Nanobody designs against an ArsR/SmtB family transcription factor from Marinitoga

Target transcription factor sequence: MKNLLYKWGDIIFEKDVEKLANVFSVLGSPIRIKILSLLLERPYCVNHISKSLNISQPLASQHLKSLKENGFVICERDAQRIRYKISSEEFKEFLNKLISEIKKLEVIK

Starting nanobody (VHH) sequence: QVQLQESGGGLVQPGGSLRLSCTASESISSLHAVGWYRQISGKERELVARIHILIGVADYSDSVKGRFTITRDNTKNTVYLQMNSLKRGDTAVYYCNALRISGSINENIWGQGTQVTVSS

Modelled complex:
Amino acid sequence: MKNLLYKWGDIIFEKDVEKLANVFSVLGSPIRIKILSLLLERPYCVNHISKSLNISQPLASQHLKSLKENGFVICERDAQRIRYKISSEEFKEFLNKLISEIKKLEVIK
Amino acid sequence: QVQLQESGGGLVQPGGSLRLSCTASESISSLHAVGWYRQISGKERELVARIHILIGVADYSDSVKGRFTITRDNTKNTVYLQMNSLKRGDTAVYYCNALRISGSINENIWGQGTQVTVSS
């Protein structure tokens, strides 16, 4: 019994690797990166995001749904309007740091 | 602290053109967005045009779409607003605005404003 409990730690590490891979898969979309970049400024409704990125409203909504389901954005109701925002200050800080560091990377010529 | 210097305002006839310039004291590549707002006398400041630096997209108010064009020159740390087919209703003080986001804090930086007057 004891040996099985200690092997659960190995399973937990594999779940963390899969979680990390899923995070990068969701963030690995140029459209979703552009949406997140707009939302760094302030909350926006899907109509504004659609117009700003020059994409259809159904397409913007599909990407926002994916971001929301994966915990990157949340909805807030403003009167009769639903606006999307970055899910937390910690994630906002992570995004800003990630963008800053990617600009410094020499991997891409 | 980032400072913004505007130029290019003045008096122009209806149908004429002006180009506004906004030069930042630091690299604009470090800013989230740079753009132009205007204040028509007796009204609140309103967005005219804004470029999101990382993603390169521009937003325009409906009232200027098709007539105004925002562009940037990273080597000069300058953003330009080309204003064509000017109307009397475009008369306003035009302010450059830059958005800097540090961590989770949004900082809006404003220029001093430049007057644009459309009159004959």

The site lay mainly on helices of the target. At the start, the binder's CDR1 reached target Ser37, Leu40 and Lys103. CDR2 lay against target Lys34, Leu38 and Ile99 and made polar contacts with Glu41 and Ser52, while CDR3 covered target Leu40, Glu41 and a helical face from Glu89 to Asn96. Residues are numbered sequentially along each chain, not by an antibody scheme. All structures and binding changes were computed rather than measured. Each design was made from the best one so far, the incumbent.

The variant with S30N and L54F had higher predicted affinity than the starting nanobody. In CDR2, Phe54 rested on target Ile99 as leucine had, offering it a broader nonpolar surface. In CDR1, Asn30 grazed target Lys103, where serine had made no lasting contact. Binder Ser104 lost its packing against target Glu89. Either edit could have supplied the gain, and both were carried forward.

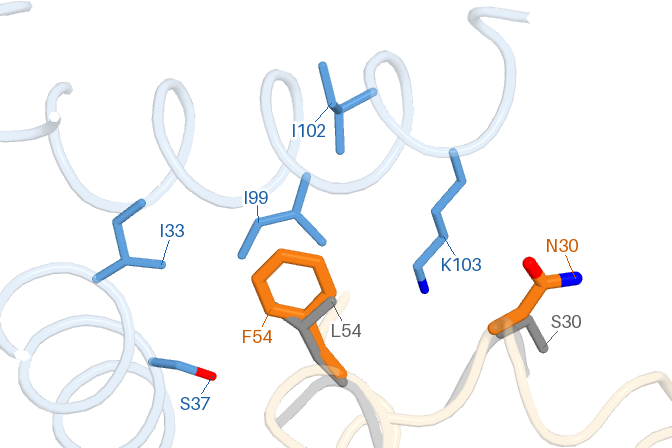
L54F and S30N are shown near target Ile33, Ile99 and Lys103, with old side chains gray, new ones orange and target residues blue. Throughout, dashed lines are the polar contacts of just the one model drawn; the discussion ignores those that don't recur across predictions.

With S29R and F54Y, affinity was expected to decrease. Binder Arg29 kept the hydrogen bond to target Lys103, which used the binder's backbone, and Tyr54 added packing against Lys103 to that on target Ile99. A positive charge near lysine, or a hydroxyl beside a nonpolar patch, may have outweighed the added contact. Neither edit was kept.

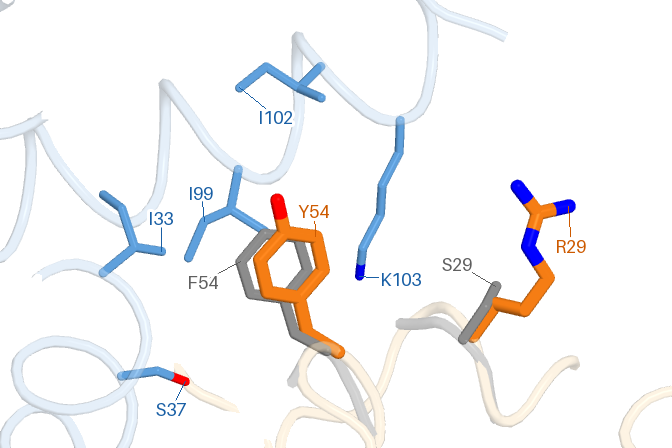
F54Y and S29R are shown with target Ile99, Ile102 and Lys103.

The binder with R50L, H52S, I101L and N106Y was predicted to fall far short of the incumbent. In CDR2, Leu50 gave up a salt bridge to target Glu41 and a hydrogen bond to Tyr44, while Ser52 traded packing on target Leu38 for a hydrogen bond to Glu41. In CDR3, Leu101 still met target Leu40 and Asn96, but Tyr106 exchanged hydrogen bonds to target Glu41 and Lys92 for packing on Leu40. The lost polar contacts plausibly contributed, and the design was dropped.

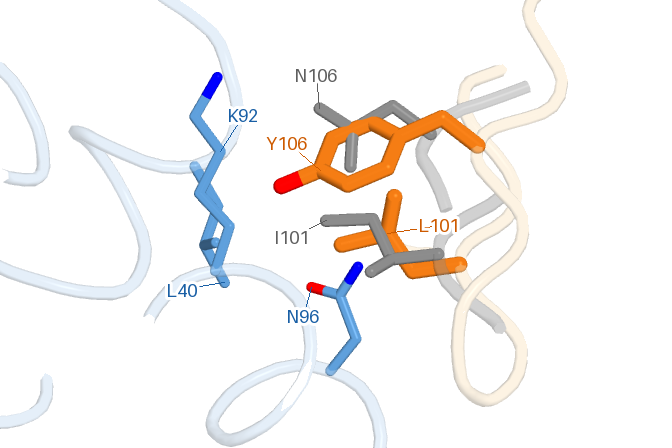
N106Y and I101L are shown with target Leu40, Lys92 and Asn96, with the old binder laid onto the new pose.

Here H32N, H52R, V57T and I101V sharply lowered predicted binding and were discarded. In the incumbent, His32 had hydrogen-bonded to the backbone of target Ser37, His52 had leaned on target Leu38, Val57 had brushed target Ser52 and Leu53, and Ile101 had met target Leu40, Glu41 and Asn96. The variant could not be placed reliably on the target, so the loss could not be traced to a contact.

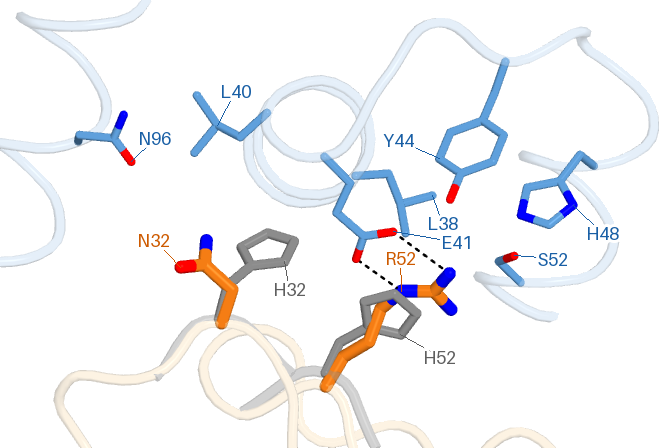
H52R and H32N are shown with target Leu38, Leu40, Glu41 and Tyr44.

The F54M, L99I and I101A variant was built from the same incumbent and was modelled as much the weaker binder. No dependable complex emerged. The edits altered the nonpolar side chains facing target Ile99, Glu41 and Leu40, and alanine at binder position 101 would have offered much less packing surface than isoleucine. The incumbent stood.

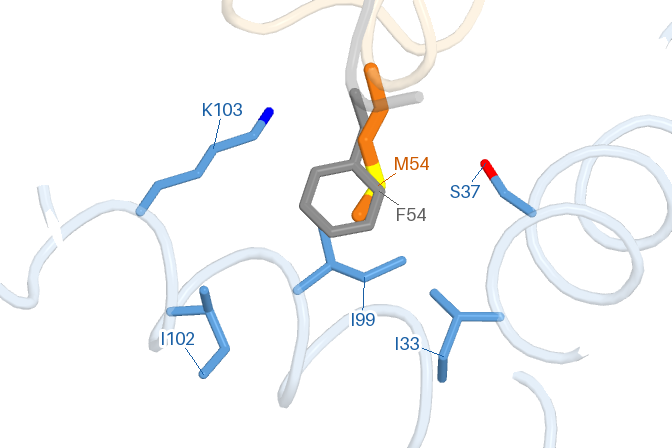
F54M is shown with target Ile33, Ile99 and Ile102.

For S29T, R50Y, F54A and G103E, computed affinity was far lower and the binding geometry was uncertain. The design removed the binder arginine paired with target Glu41 and the ring resting on target Ile99. It also added an acidic side chain to binder Gly103, whose backbone had bonded to target Asn96. Any of these could have mattered, and none was retained.

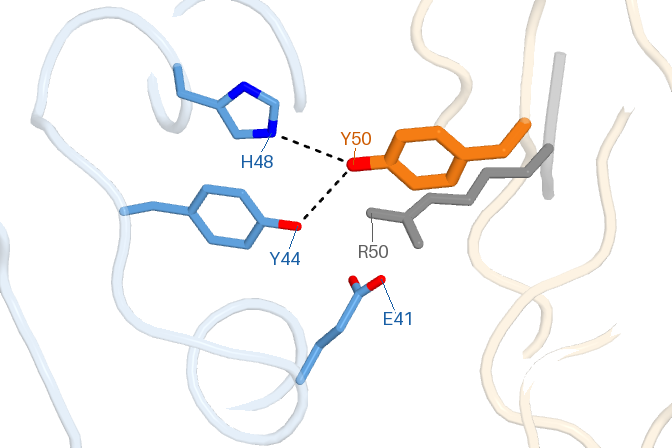
R50Y is shown with target Glu41, Tyr44 and His48.

Given S29D, L99I and S102R, affinity was expected to increase. Binder Asp29 kept the backbone bond to target Lys103, and its negative charge may have suited that lysine, although no salt bridge appeared. Binder Ile99 lay against target Glu41 as leucine had, and Arg102 skimmed target Asn96, where serine had made no stable contact. The backbone bond to Asn96 moved from binder Gly103 to Ile101, and Phe54 gained contact with target Ile102. All three edits entered the incumbent, their separate shares unknown.

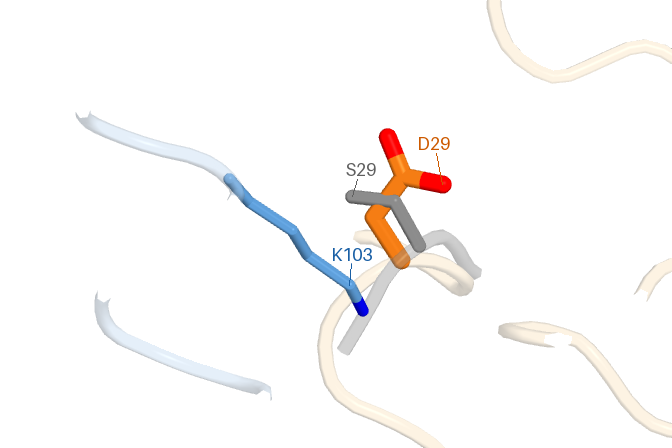
S29D is shown with target Lys103.

The binder with F54L, I55L, R102G and S104I was predicted to underperform this new incumbent by a wide margin and was set aside. Its placement was unresolved. Previously, binder Phe54 and Ile55 had covered target Ile99, Ile102, Lys34, Ser37 and Leu38, and Arg102 had only skirted the interface. Binder Ser104 had hydrogen-bonded to target Glu89, which an isoleucine side chain cannot do.

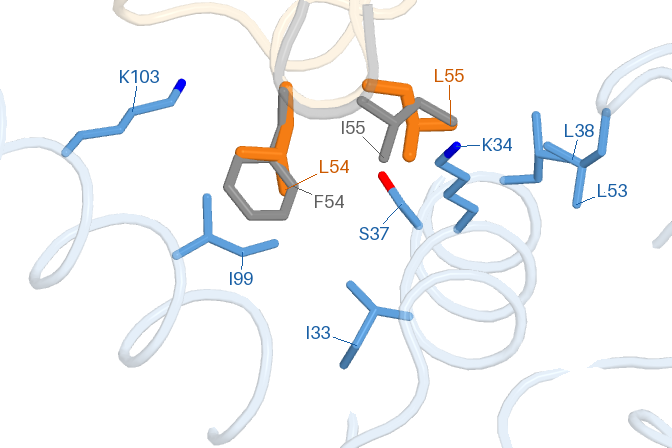
I55L and F54L are shown with target Lys34, Ser37, Leu38 and Ile99.

Together, H32D, D59E and G103A greatly reduced modelled binding, gave no reliable structure and were rejected. Binder His32 had contacted target Ser37 and Leu40, Asp59 had hydrogen-bonded to target Ser52, and Gly103 had lain lightly against target Lys92, Glu93 and Asn96. An aspartate at binder position 32 may have been repelled by target Glu41, but that edit was not tested alone.

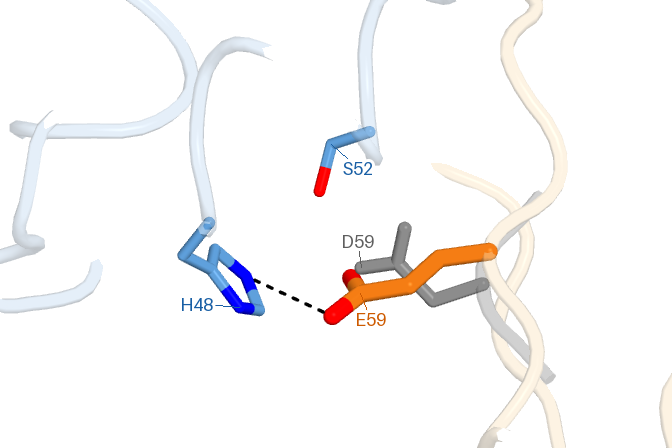
D59E is shown with target His48 and Ser52.

The next variant combined R50G, H52K, I55S and G103L and was predicted to be a far weaker binder. Its contacts could not be established. Glycine and serine removed much of the CDR2 surface that had met target Glu41, Tyr44, Lys34 and Leu38, lysine replaced the ring on Leu38, and leucine added bulk to CDR3. The incumbent was unchanged.

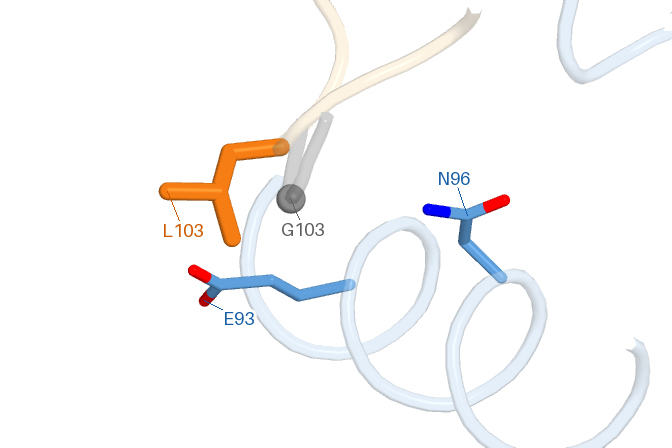
G103L is shown with target Glu93 and Asn96, with the variant laid onto the earlier design's pose.

The design with H52R and I101V had far lower predicted affinity and was not kept. Arginine replaced the histidine on target Leu38, and valine shortened the side chain on target Leu40 and Asn96 by one carbon. As in the earlier design containing this pair, no trustworthy complex resulted, and the two effects could not be separated.

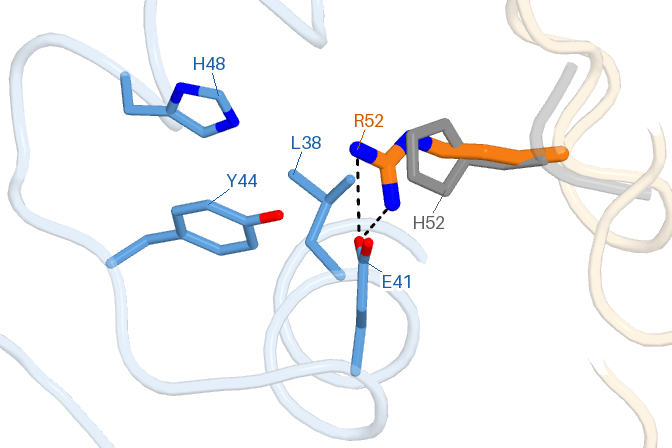
H52R is shown with target Leu38, Glu41, Tyr44 and His48.

With D29L, I101V and G103N, affinity was expected to drop steeply. The edits removed the negative charge near target Lys103, trimmed the side chain on target Leu40 and replaced the glycine beside target Glu93 and Asn96. The binder's position was too uncertain to reveal a cause, and the incumbent remained.

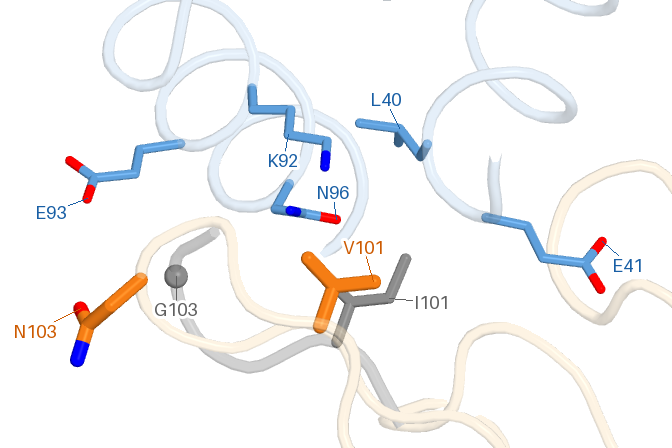
I101V and G103N are shown with target Leu40, Lys92, Glu93 and Asn96.

The binder with A33I and I101V was predicted to underperform the incumbent. In CDR1, Ile33 reached target Glu41, where alanine had made no steady contact. Binder Val101 still touched target Asn96 but lost the backbone bond to it and the packing on Leu40, and binder Ser104 lost its hydrogen bonds to target Glu89 and Lys92. This suggested that the full isoleucine helped seat CDR3, though Ile33 could also have shifted the loop. Both edits were dropped.

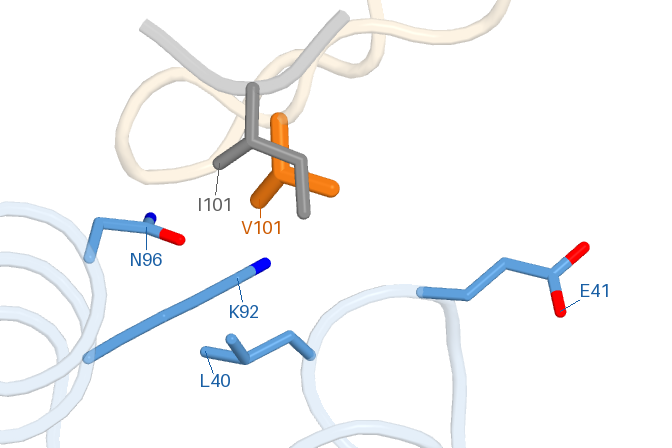
I101V is shown with target Leu40, Glu41, Lys92 and Asn96.

Here H52M and G103T severely lowered computed binding and left no credible complex, so neither was adopted. Methionine removed the polar ring beside target Leu38. Threonine, which is branched next to the backbone, may have crowded target Glu93 and Asn96 or disfavored a loop shape open to glycine.

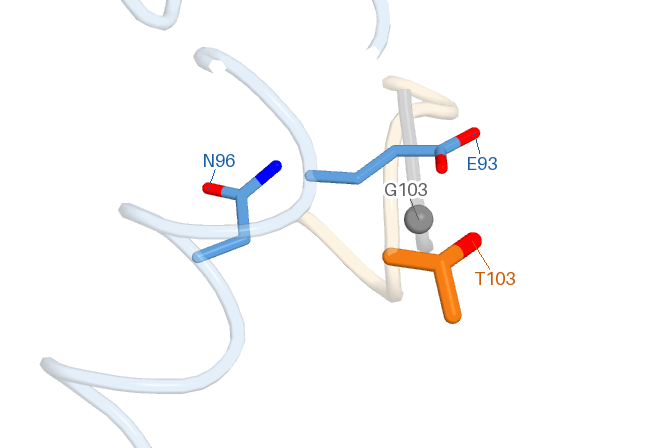
G103T is shown with target Glu93 and Asn96.

The D29S, H52Y and A58I variant was built next and was predicted to be neither stronger nor weaker. Binder Ser29 kept the backbone bond to target Lys103, and position 58 remained out of contact. Binder Tyr52 preserved packing on target Leu38 and added hydrogen bonds to Glu41 and Tyr44, while Ser104 lost its bond to target Glu89. Gains and losses may have cancelled, and the incumbent was retained.

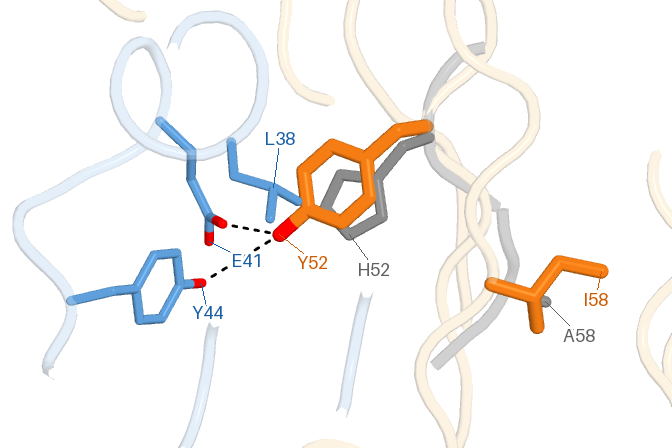
H52Y and A58I are shown with target Leu38, Glu41 and Tyr44.

For I101D and G103S, predicted affinity was far below the incumbent's, and the design was discarded. No reliable arrangement was found. Aspartate would have put a charge where isoleucine had covered target Leu40, and stripping water from a charged group without giving it a partner is generally costly. Loss of the binder's glycine may also have contributed.

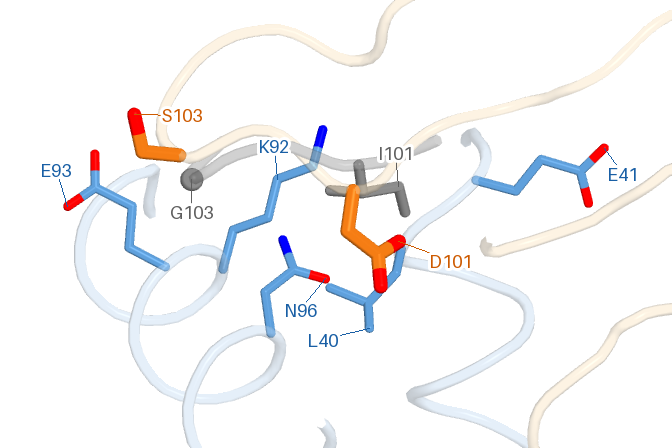
I101D and G103S are shown with target Leu40, Glu93 and Asn96.

With A33S, H52R, V57T and I99L, affinity was expected to rise. Binder Arg52 kept the packing on target Leu38 and formed a salt bridge with Glu41, its long chain and charged tip suiting these neighboring residues. Binder Arg50 released target Glu41 and Tyr44, His32 moved its hydrogen bond from target Ser37 to Glu41, and Phe54 gained contact with target Ile33. Binder Ser33 made no steady contact, Thr57 grazed target Ser52, and the restored Leu99 stayed against target Glu41. All four edits were carried forward. Both earlier H52R designs had also contained I101V, suggesting that their losses came from the valine or the combination.

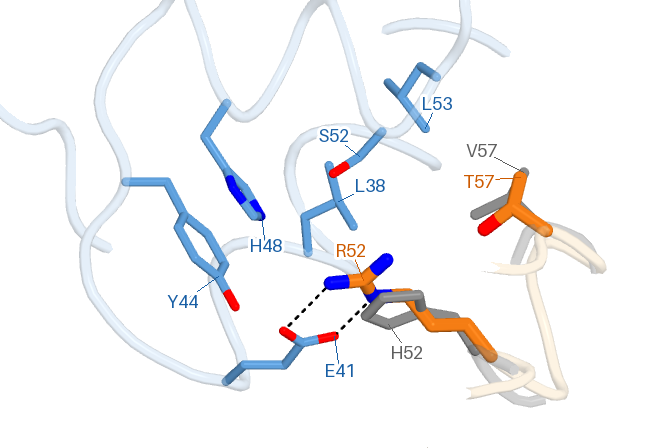
H52R and V57T are shown with target Leu38, Glu41, Ser52 and Leu53.

The binder with D29G and R52K was predicted to trail the new incumbent by a large margin. Binder Gly29 kept the backbone bond to target Lys103. Binder Lys52 still lay on target Leu38 but made no salt bridge, and His32 also lost target Glu41, although Arg50 returned to it. Lysine may have lacked the reach and hydrogen-bonding geometry of arginine, but the loss of binder Asp29 could also have counted. Neither edit was kept.

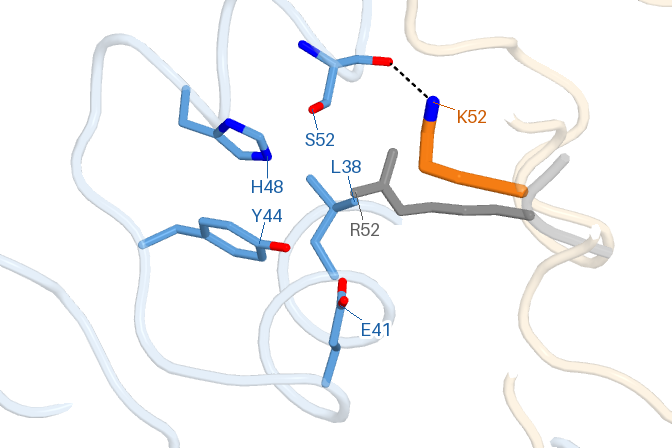
R52K is shown with target Leu38, Glu41 and Tyr44.

Here R52Y and T57V lowered predicted binding. Binder Val57 remained marginal, near target Ser52 and Leu53. Binder Tyr52 retained only the packing on target Leu38, without the hydrogen bonds tyrosine had made earlier. Binder Arg50 again paired with target Glu41, His32 returned to target Ser37, and Phe54 exchanged target Ile33 for Ile102. Loss of the Arg52 salt bridge was a likely cause, and the incumbent stood.

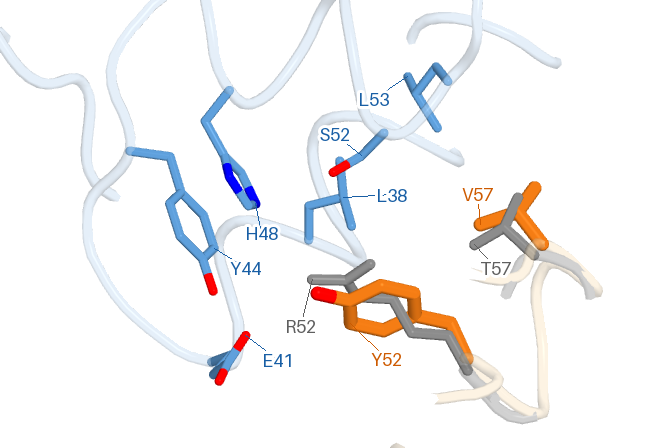
R52Y and T57V are shown with target Leu38, Glu41, Ser52 and Leu53.

The best design overall carried S29D, S30N, A33S, H52R, L54F, V57T and S102R. It was predicted to bind far better than the starting nanobody, and its interface was modelled with confidence.

Final sequence: QVQLQESGGGLVQPGGSLRLSCTASESIDNLHSVGWYRQISGKERELVARIRIFIGTADYSDSVKGRFTITRDNTKNTVYLQMNSLKRGDTAVYYCNALRIRGSINENIWGQGTQVTVSS

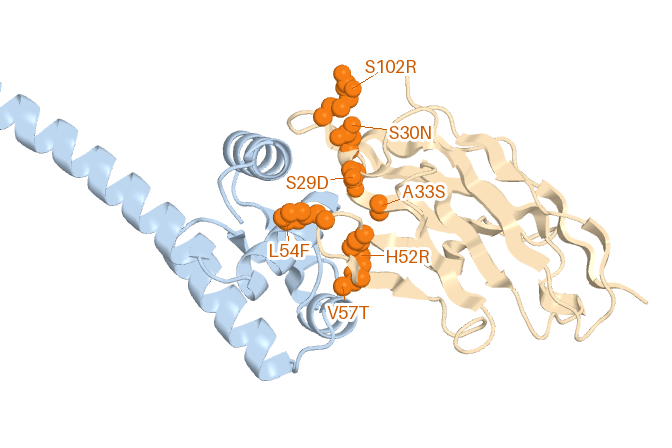
The final complex is shown with the target pale blue, the binder pale orange and the side chains that differ from the start as orange spheres.

The predictions favored a binder that surrounded target Glu41 while covering the nonpolar residues nearby. In CDR2, this meant arginine at position 52 to span target Leu38 and Glu41, phenylalanine at 54 against target Ile33 and Ile99, and isoleucine at 55 against target Lys34 and Leu38. In CDR1, His32 hydrogen-bonded to target Glu41, and position 29 held target Lys103 through its backbone, with aspartate a possible help. In CDR3, they favored leucine or isoleucine at 99 against target Glu41, isoleucine at 101 on target Leu40 and Asn96, glycine at 103, and the small polar Ser104 and Asn106 beside target Lys92.

The predictions argued most consistently against replacing binder Ile101 or Gly103, since every design that did so fared worse. Designs that replaced Arg52 with lysine or tyrosine, removed His32 or Phe54, or put bulky residues at 104 or 106 also lost predicted affinity. Because edits always came in groups, these preferences were inferred from combinations and were not established one residue at a time.